# Reading the interface of a minibinder for a deaminase

The target is a reactive intermediate/imine deaminase from Micrococcaceae.

Target sequence: MRRLNAVSGVAAPRGAASPAVVANGFVFASGQVPLAVDTNEPPADFADQVRLVLSNLSATLEAAGSSLKHAVKITTFLTDPRLAEYNEVYAEVFGDELPARTTVMVAGGEFAIEVQCIAAVPGPDHTGGIRRIANAPGMAPVLGPYSQAVVANGFVFTSGQIPARSSMADQPEDFGGKVRQTLDNLESVLIEAGSGLDRVTKVTTYLTDPDQLDEYNGIYADFFGSCLPARTSCCVDIWDIALEIECIAVVAPEHGPEEPSRSGRTRDEVAGS

Starting binder sequence: SERREIYKELKKALREKQEEDGKISVEEAKKILEEFKDKFSDSEMKYNDKALEEHQDEDGFIEVEDILYIMFFQ

Structure prediction before any mutation:
């Protein structure tokens, strides 16, 4: 494990944080904000704020032995839905090597934008490099500058999944159906990535209506069965989108005869197995 | 919020011009977006125009709900 103390040309992180930590073939970068090393204010123009944030991220990743082309997951926090301006600059910077991405609207904060990144460290021991899944078979086309999932160093990082079948207009009508469709979409992406629901380590869920959490939990528990991941759920304003679900998973072993688990049974027949 | 009101107005304008299958020509969609140009920055208009062209089908059509997703939900 290696912790960066400073990055040349990048303002120090606000608060008690390292600029980045390098461990197990990954770089975990602190959130980047639109400040230069010698300023206390972001640029007035939002597109310039985005350029500065992504420039700070690039410098941080380079100092950690990685690069933007090795980014596997981007999480973006916006206080104002200026998504098209963000996407214009973002697409220009990342080109064809698109990370998995989740964008979250937050109610407040000191800055209009903050960008979090996980990147892969390139090296001779990293088999196959980074694999990007643009579109899993049978799913709605990706409409923005992101991959549905990225596979690196034995892990799968997904973009947020939504309840669309073949297009944004093609969604189940009721909330329970929307939850099932979103989880089915997540499973399809995981299978394409060489993983599965029993390999999921962490789920993050964004809901618009906290009163629907109990219904969500019931469907979620049935879907994962005895293979419950670690989970974070929070309510955010995603307007007409009922929910969005992302995850981190481990790549499954290629194959082999399945050894019976301690239970050897369906998940409902054996408690705690 | 101001962006939520823009979303509601644009959604209505696009849906009024969509065909029965929920699609609109990219040419017609751009005309509607031009009526909203004072609500968006030049950067946003440039991105939206390129995204419409990129995601159109072989006949130059795109689903209205996909336009709304591109502009507001990514």
């Amino acid at each position: 494990m290696r912790r960066l103390n400073a990055v040349s040309g990048v303002a120090a992180p606000r608060g008690a944080a390292s600029p980045a930590v390098v461990a197990n073939g990954f770089v975990f970068a602190s959130g980047q904000v639109p400040l230069a090393v010698d300023t206390n204010e972001p640029p007035a123009d939002f597109a310039d704020q985005v350029r500065l944030v992504l420039s700070n991220l690039s410098a941080t990743l380079e100092a950690a032995g990685s690069s933007l082309k090795h980014a596997v997951k981007i999480t973006t926090f916006l206080t104002d839905p200026r998504l098209a301006e963000y996407n214009e600059v973002y697409a220009e910077v990342f080109g064809d090597e698109l990370p998995a991405r989740t964008t979250v609207m937050v109610a407040g904060g000191e800055f209009a934008i903050e960008v979090q990144c996980i990147a892969a460290v390139p090296g001779p021991d990293h088999t196959g490099g980074i694999r990007r899944i643009a579109n899993a078979p049978g799913m709605a086309p990706v409409l923005g500058p992101y991959s549905q999932a990225v596979v690196a160093n034995g892990f799968v990082f997904t973009s947020g999944q939504i309840p669309a079948r073949s297009s944004m207009a093609d969604q189940p009508e009721d909330f329970g159906g929307k939850v099932r469709q979103t989880l089915d979409n997540l499973e399809s992406v995981l299978i394409e990535a060489g993983s599965g629901l029993d390999r999921v380590t962490k789920v993050t869920t964004y809901l618009t209506d906290p009163d629907q959490l109990d219904e969500y939990n019931g469907i979620y528990a049935d879907f994962f069965g005895s293979c419950l991941p670690a989970r974070t759920s929070c309510c955010v304003d995603i307007w007409d989108i009922a929910l969005e679900i992302e995850c981190i998973a481990v790549v499954a072993p290629e194959h082999g005869p399945e050894e019976p688990s301690r239970s050897g049974r369906t998940r409902d027949e054996v408690a705690g197995s | 919020s101001e962006r939520r009101e823009i979303y509601k107005e644009l959604k209505k304008a696009l849906r009024e011009k969509q065909e029965e299958d929920g699609k609109i020509s990219v040419e017609e969609a751009k005309k509607i977006l031009e009526e909203f140009k004072d609500k968006f920055s030049d950067s946003e208009m440039k991105y939206n125009d390129k995204a419409l062209e990129e995601h159109q089908d072989e006949d130059g059509f795109i689903e209205v709900e996909d336009i709304l997703y591109i502009m507001f939900f990514q």

The structures and binding effects described here, however plausible, are computed predictions rather than measurements.

## The target's Asp240 loop and Glu85 helix

Changing phenylalanine 73 to tyrosine in the binder produces predicted binding about equivalent to that of the starting design, which is our reference until a variant beats it. Phe73, on binder helix 4, rests against target Ile238, Trp239 and Ile241. Tyrosine keeps these contacts and adds a hydrogen bond to the backbone of target Asp240. The new bond may only repay the cost of taking a hydroxyl out of water. Phe73 stays.

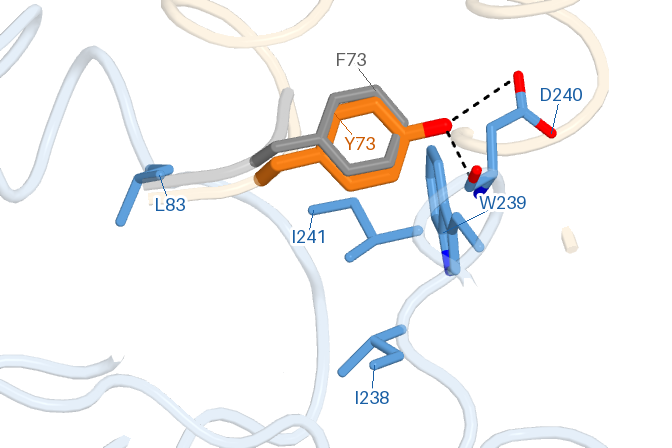
Binder phenylalanine 73 (gray) to tyrosine (orange), with target residues including Ile238, Trp239, Asp240 and Ile241 in blue. The close-ups each come from a single predicted structure, whose polar contacts are dashed; the discussion ignores those that don't recur across predictions.

If you change binder lysine 11 to threonine and serine 41 to lysine, predicted binding drops sharply. In the reference, Lys11 on helix 1 forms a salt bridge with target Asp240, and the loop residue Ser41 hydrogen-bonds to target Glu85. The variant cannot be placed reliably on the target, so its contacts are unknown. Losing either interaction could matter, but the effects cannot be separated, and neither substitution is kept.

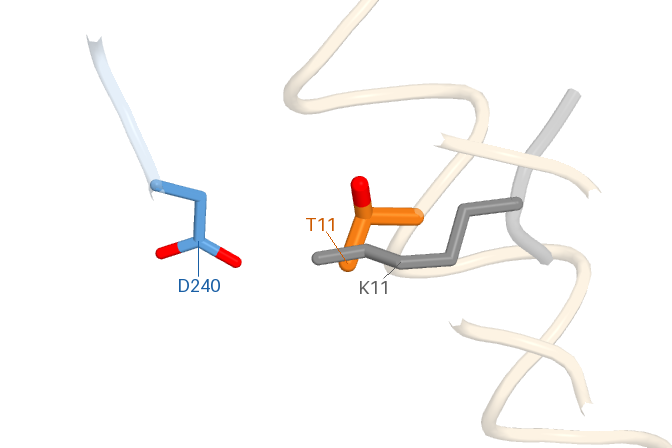
Binder lysine 11 to threonine, shown with target Asp240.

Benchmarked against the reference, the serine 43 to histidine variant ranks about equally for predicted binding. Ser43, on binder helix 3, touches target Glu85. The larger histidine also reaches target Ala47 and hydrogen-bonds to target Glu88, while the backbone of binder Gln74 loses its bond to target Arg101. Gain and loss may cancel, and the reference stands.

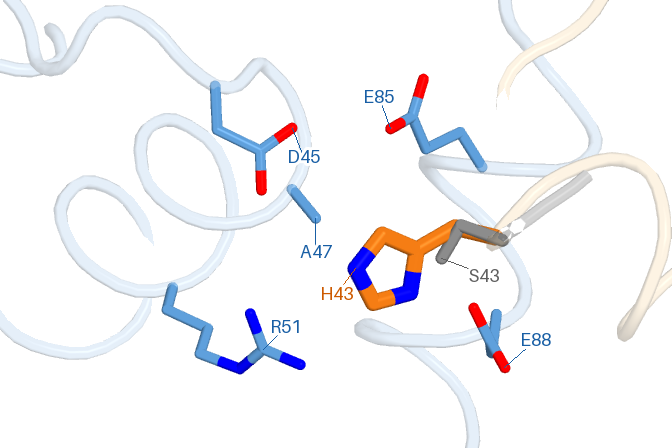
Binder serine 43 to histidine, near target Ala47, Glu85 and Glu88.

Together, arginine 4 to lysine and glutamine 74 to asparagine in the binder produce much the same computed binding as the reference. On helix 1, lysine preserves arginine's salt bridge to target Asp237 and its contact with target Trp239. At the binder's C-terminus, the shorter asparagine keeps hydrogen bonds to target Arg101 and Leu143, gains one to target Asn87, and lets go of target Leu83, Thr103 and Gly144. Both substitutions conserve side-chain chemistry, which may explain the tolerance. Neither is carried forward.

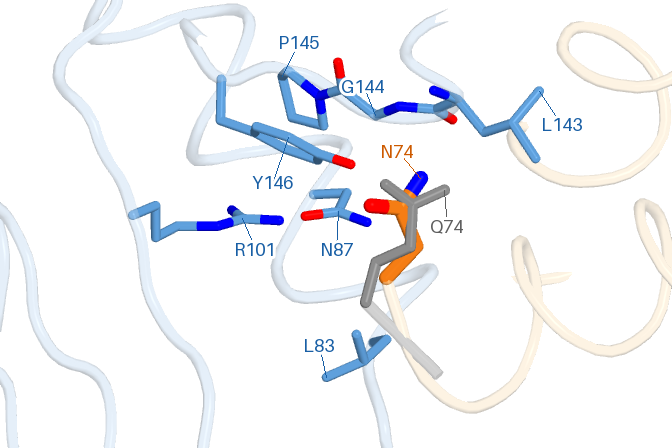
Binder glutamine 74 to asparagine, among target Leu83, Asn87, Arg101, Leu143 and Gly144.

Change binder serine 43 to asparagine and histidine 55 to serine, both on helix 3, and predicted binding stays roughly put. Asn43 trades the contact with target Glu85 for a hydrogen bond to target Asp45, and the small Ser55 loses histidine's contact with target Leu143. Among other shifts, binder Arg3 gains a salt bridge to target Asp80, and binder Glu44 stops packing against target Ala84 and Glu85. Neither original side chain appears essential, though both remain in the reference.

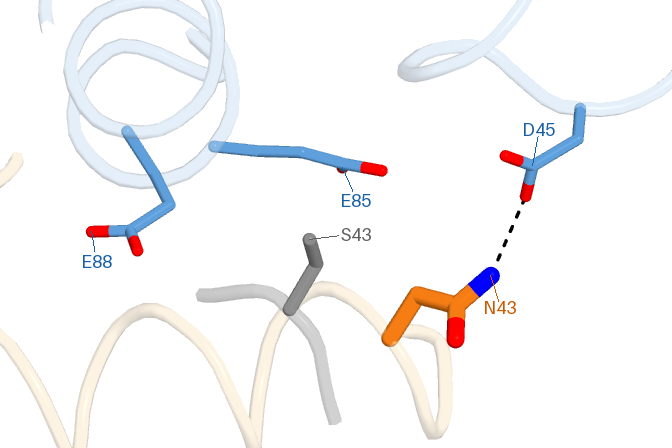
Binder serine 43 to asparagine, with target Asp45, Glu85 and Glu88.

Set against the reference, the glutamate 44 to lysine variant ranks far lower for predicted binding. Glu44, on binder helix 3, lies against target Ala84 and Glu85. With two negative charges so close, reversing one looks attractive, yet the variant has no dependable modelled position on the target. Lysine might be repelled by nearby target Arg82, but the contacts do not establish a cause. Glu44 is retained.

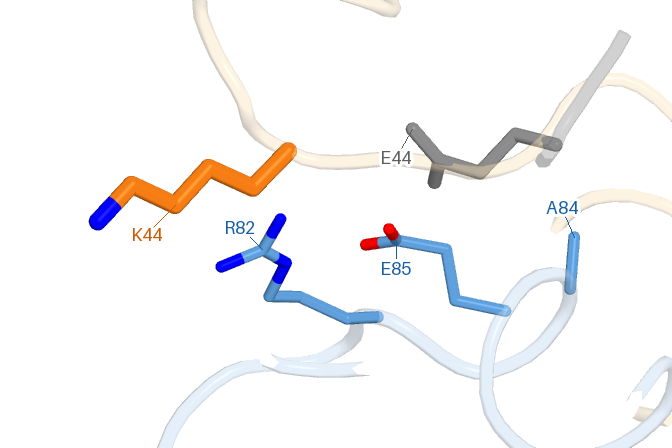
Binder glutamate 44 to lysine, overlaid on the reference's pose beside target Arg82, Ala84 and Glu85.

## The target loops around Met168 and Pro81

Aspartate 66 to alanine in the binder produces tighter predicted binding than the reference. Asp66, on helix 4, touches target Leu143 and Met168 and hydrogen-bonds to the latter's backbone. Alanine keeps only the packing against Met168, while binder Glu63 gains hydrogen bonds to the backbone of target Met168 and Ala169. A carboxylate is costly to bury among hydrophobic side chains, so removing it may be worth the lost bond and may let Glu63 settle closer. This variant becomes the reference.

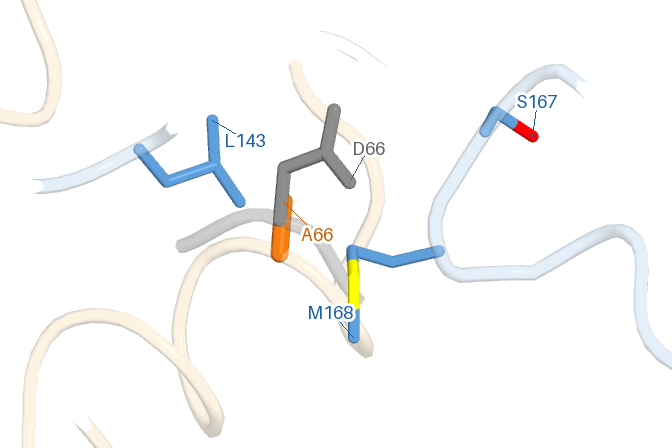
Binder aspartate 66 to alanine, with target Leu143, Ser167 and Met168.

If you now change binder glutamate 65 to alanine, expected binding hardly moves. Either side chain at this helix 4 position lies against target Met168 and Ala169, suggesting that the atoms nearest the backbone supply the contact and the charge adds little. The reference keeps Glu65.

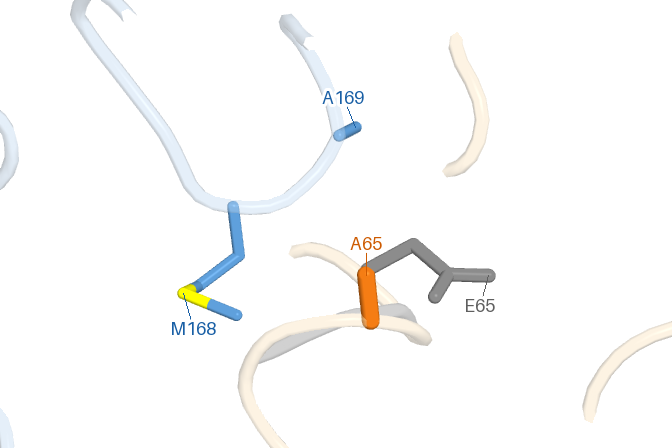
Binder glutamate 65 to alanine, beside target Met168 and Ala169.

Compared with the reference, the arginine 3 to tyrosine variant ranks far higher for predicted binding. Arg3, on binder helix 1, touches target Pro81 but brings its positive charge close to target Arg82. Tyrosine packs against target Asp80 as well as Pro81. The gain probably reflects both relief of repulsion and the good fit of an aromatic ring against proline. Tyr3 joins Ala66 in the new reference.

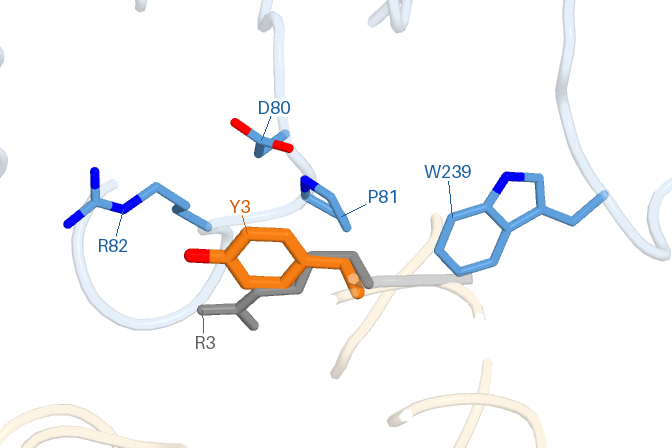
Binder arginine 3 to tyrosine, with target Asp80, Pro81, Arg82 and Trp239.

Pairing tyrosine 47 to phenylalanine with glutamate 63 to leucine in the binder produces much looser predicted binding. In the reference, Tyr47 on helix 3 lies along target Ala84, Asn87 and Glu88, while Glu63 on strand 2 hydrogen-bonds to target Ser167 and the backbone of target Met168 and Ala169. No trustworthy complex emerges for the variant. Leucine's side chain cannot make those bonds, a plausible cause, but the missing tyrosine hydroxyl may also contribute. Both substitutions are dropped.

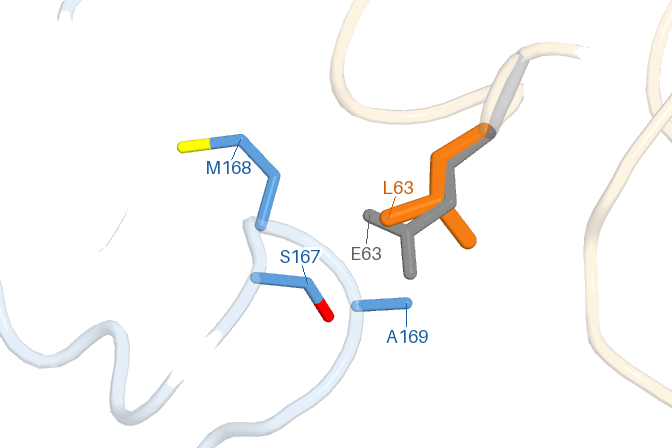
Binder glutamate 63 to leucine, overlaid on the reference's pose with target Ser167, Met168 and Ala169.

If you change binder methionine 71 to isoleucine, computed binding stays about level. Both residues only graze target Pro81 and Leu83 from helix 4, so the shape of this hydrophobic side chain probably matters little to the interface. Met71 stays.

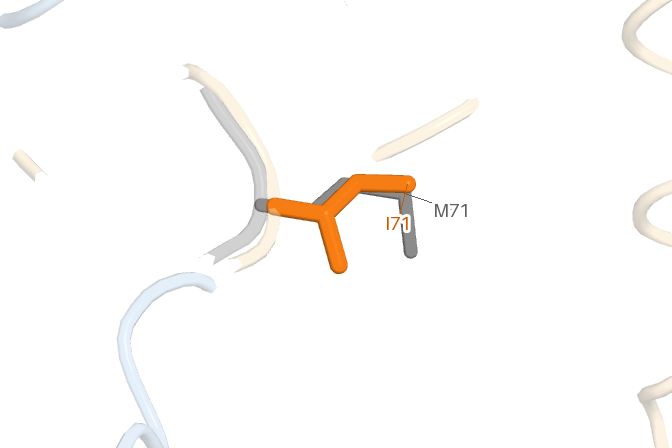
Binder methionine 71 to isoleucine, with no target residue near enough to draw.

Benchmarked against the reference, the variant with glutamate 65 to isoleucine and alanine 66 to isoleucine ranks lower for predicted binding. Binder Ile65 still touches target Met168 and Ala169, and Ile66 reaches target Leu143 as well as Met168. Farther away, binder Glu44 shifts from target Ala84 and Glu85 toward Arg82, and binder Ser41 and Ser43 gain hydrogen bonds. Added contacts need not mean a better fit: adjacent beta-branched residues may strain helix 4 or tilt the binder. Neither substitution can be blamed alone, and neither is kept.

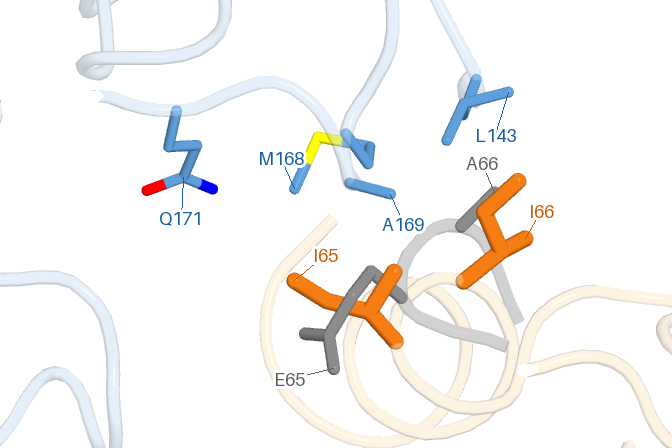
Binder glutamate 65 to isoleucine and alanine 66 to isoleucine, with target Leu143, Met168, Ala169 and Gln171.

## Around target Trp239

Arginine 4 to tryptophan with histidine 55 to phenylalanine in the binder produces looser predicted binding than the reference. Trp4 still touches target Trp239 but cannot form the salt bridge to target Asp237, while Phe55 meets target Leu143 as histidine does. Since earlier variants tolerate lysine at position 4 and serine at 55, the lost charge is the likelier explanation, though it is not tested alone. The reference is unchanged.

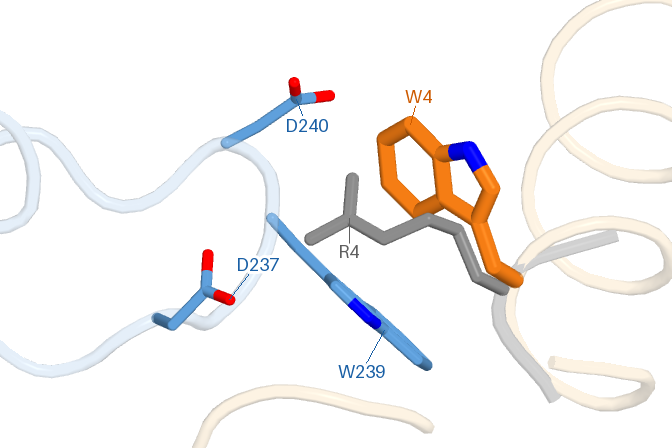
Binder arginine 4 to tryptophan, with target Asp237, Trp239 and Asp240.

If you change binder lysine 8 to glutamate and phenylalanine 73 to leucine, predicted binding goes up. Lys8, on helix 1, has no consistent target partner, whereas Glu8 sits near the like charge of target Asp240. Leu73 touches target Trp239 and Ile241, as Phe73 does in the current reference, and binder Gln74 loses its hydrogen bond to the backbone of target Gly144. These contacts do not explain the gain, and neither substitution can take sole credit. Both are carried forward.

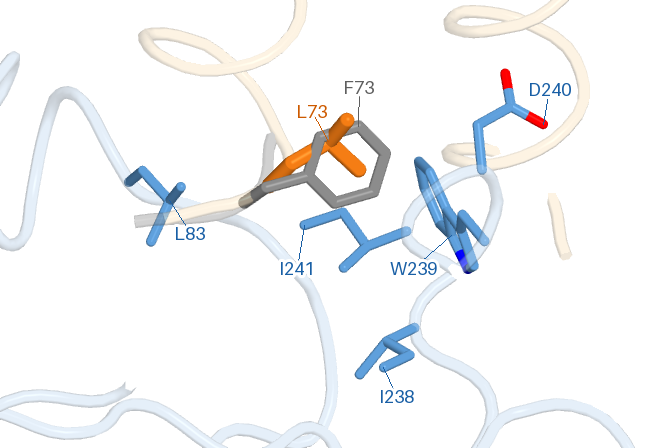
Binder phenylalanine 73 to leucine, among target Leu83, Ile238, Trp239, Asp240 and Ile241.

## The interface as a whole

The best design of the series carries Tyr3, Glu8, Ala66 and Leu73, and ranks far above the start for predicted binding, with a confidently modelled interface.

Its sequence: SEYREIYEELKKALREKQEEDGKISVEEAKKILEEFKDKFSDSEMKYNDKALEEHQDEDGFIEVEAILYIMFLQ

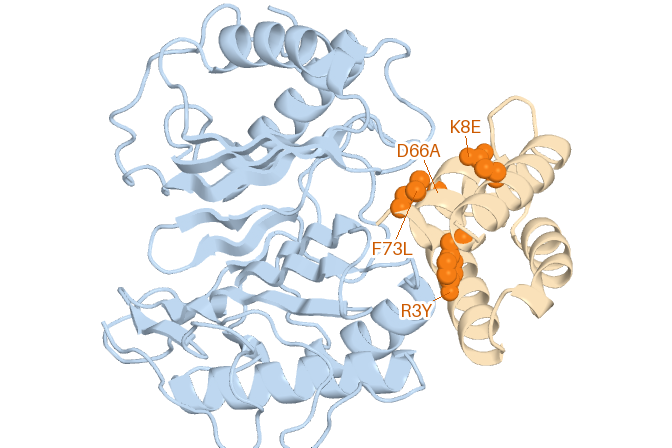
The whole complex, with the target pale blue, the binder pale orange and side chains that differ from the start as orange spheres.

The predictions favor a binder that presents a hydrophobic helix 4 to the target's loops. Binder Tyr69, Ile70, Phe72 and Leu73 together cover target Leu143, Ile162, Met168, Trp239 and Ile241. Of these binder positions only 73 is varied, and it accepts leucine or an aromatic ring. Alanine is favored at binder position 66, beside target Met168, and tyrosine is strongly favored over arginine at position 3, against target Pro81.

Around this core, the predictions favor keeping polar partners: positive binder residues at 4 and 11 for target Asp237 and Asp240, Glu63 for the target's Ser167 loop, and Glu44 and Tyr47 along its Glu85 helix. Except for Glu44, that evidence comes from paired substitutions. Binder positions 43, 55, 65, 71 and 74 each tolerate at least one alternative.

In the binder, the predictions argue against lysine at 44, positive charge beside target Arg82 and aspartate at 66. They also disfavor paired isoleucines at 65 and 66 and, more tentatively, hydrophobic replacements for side chains that form salt bridges or networks of hydrogen bonds.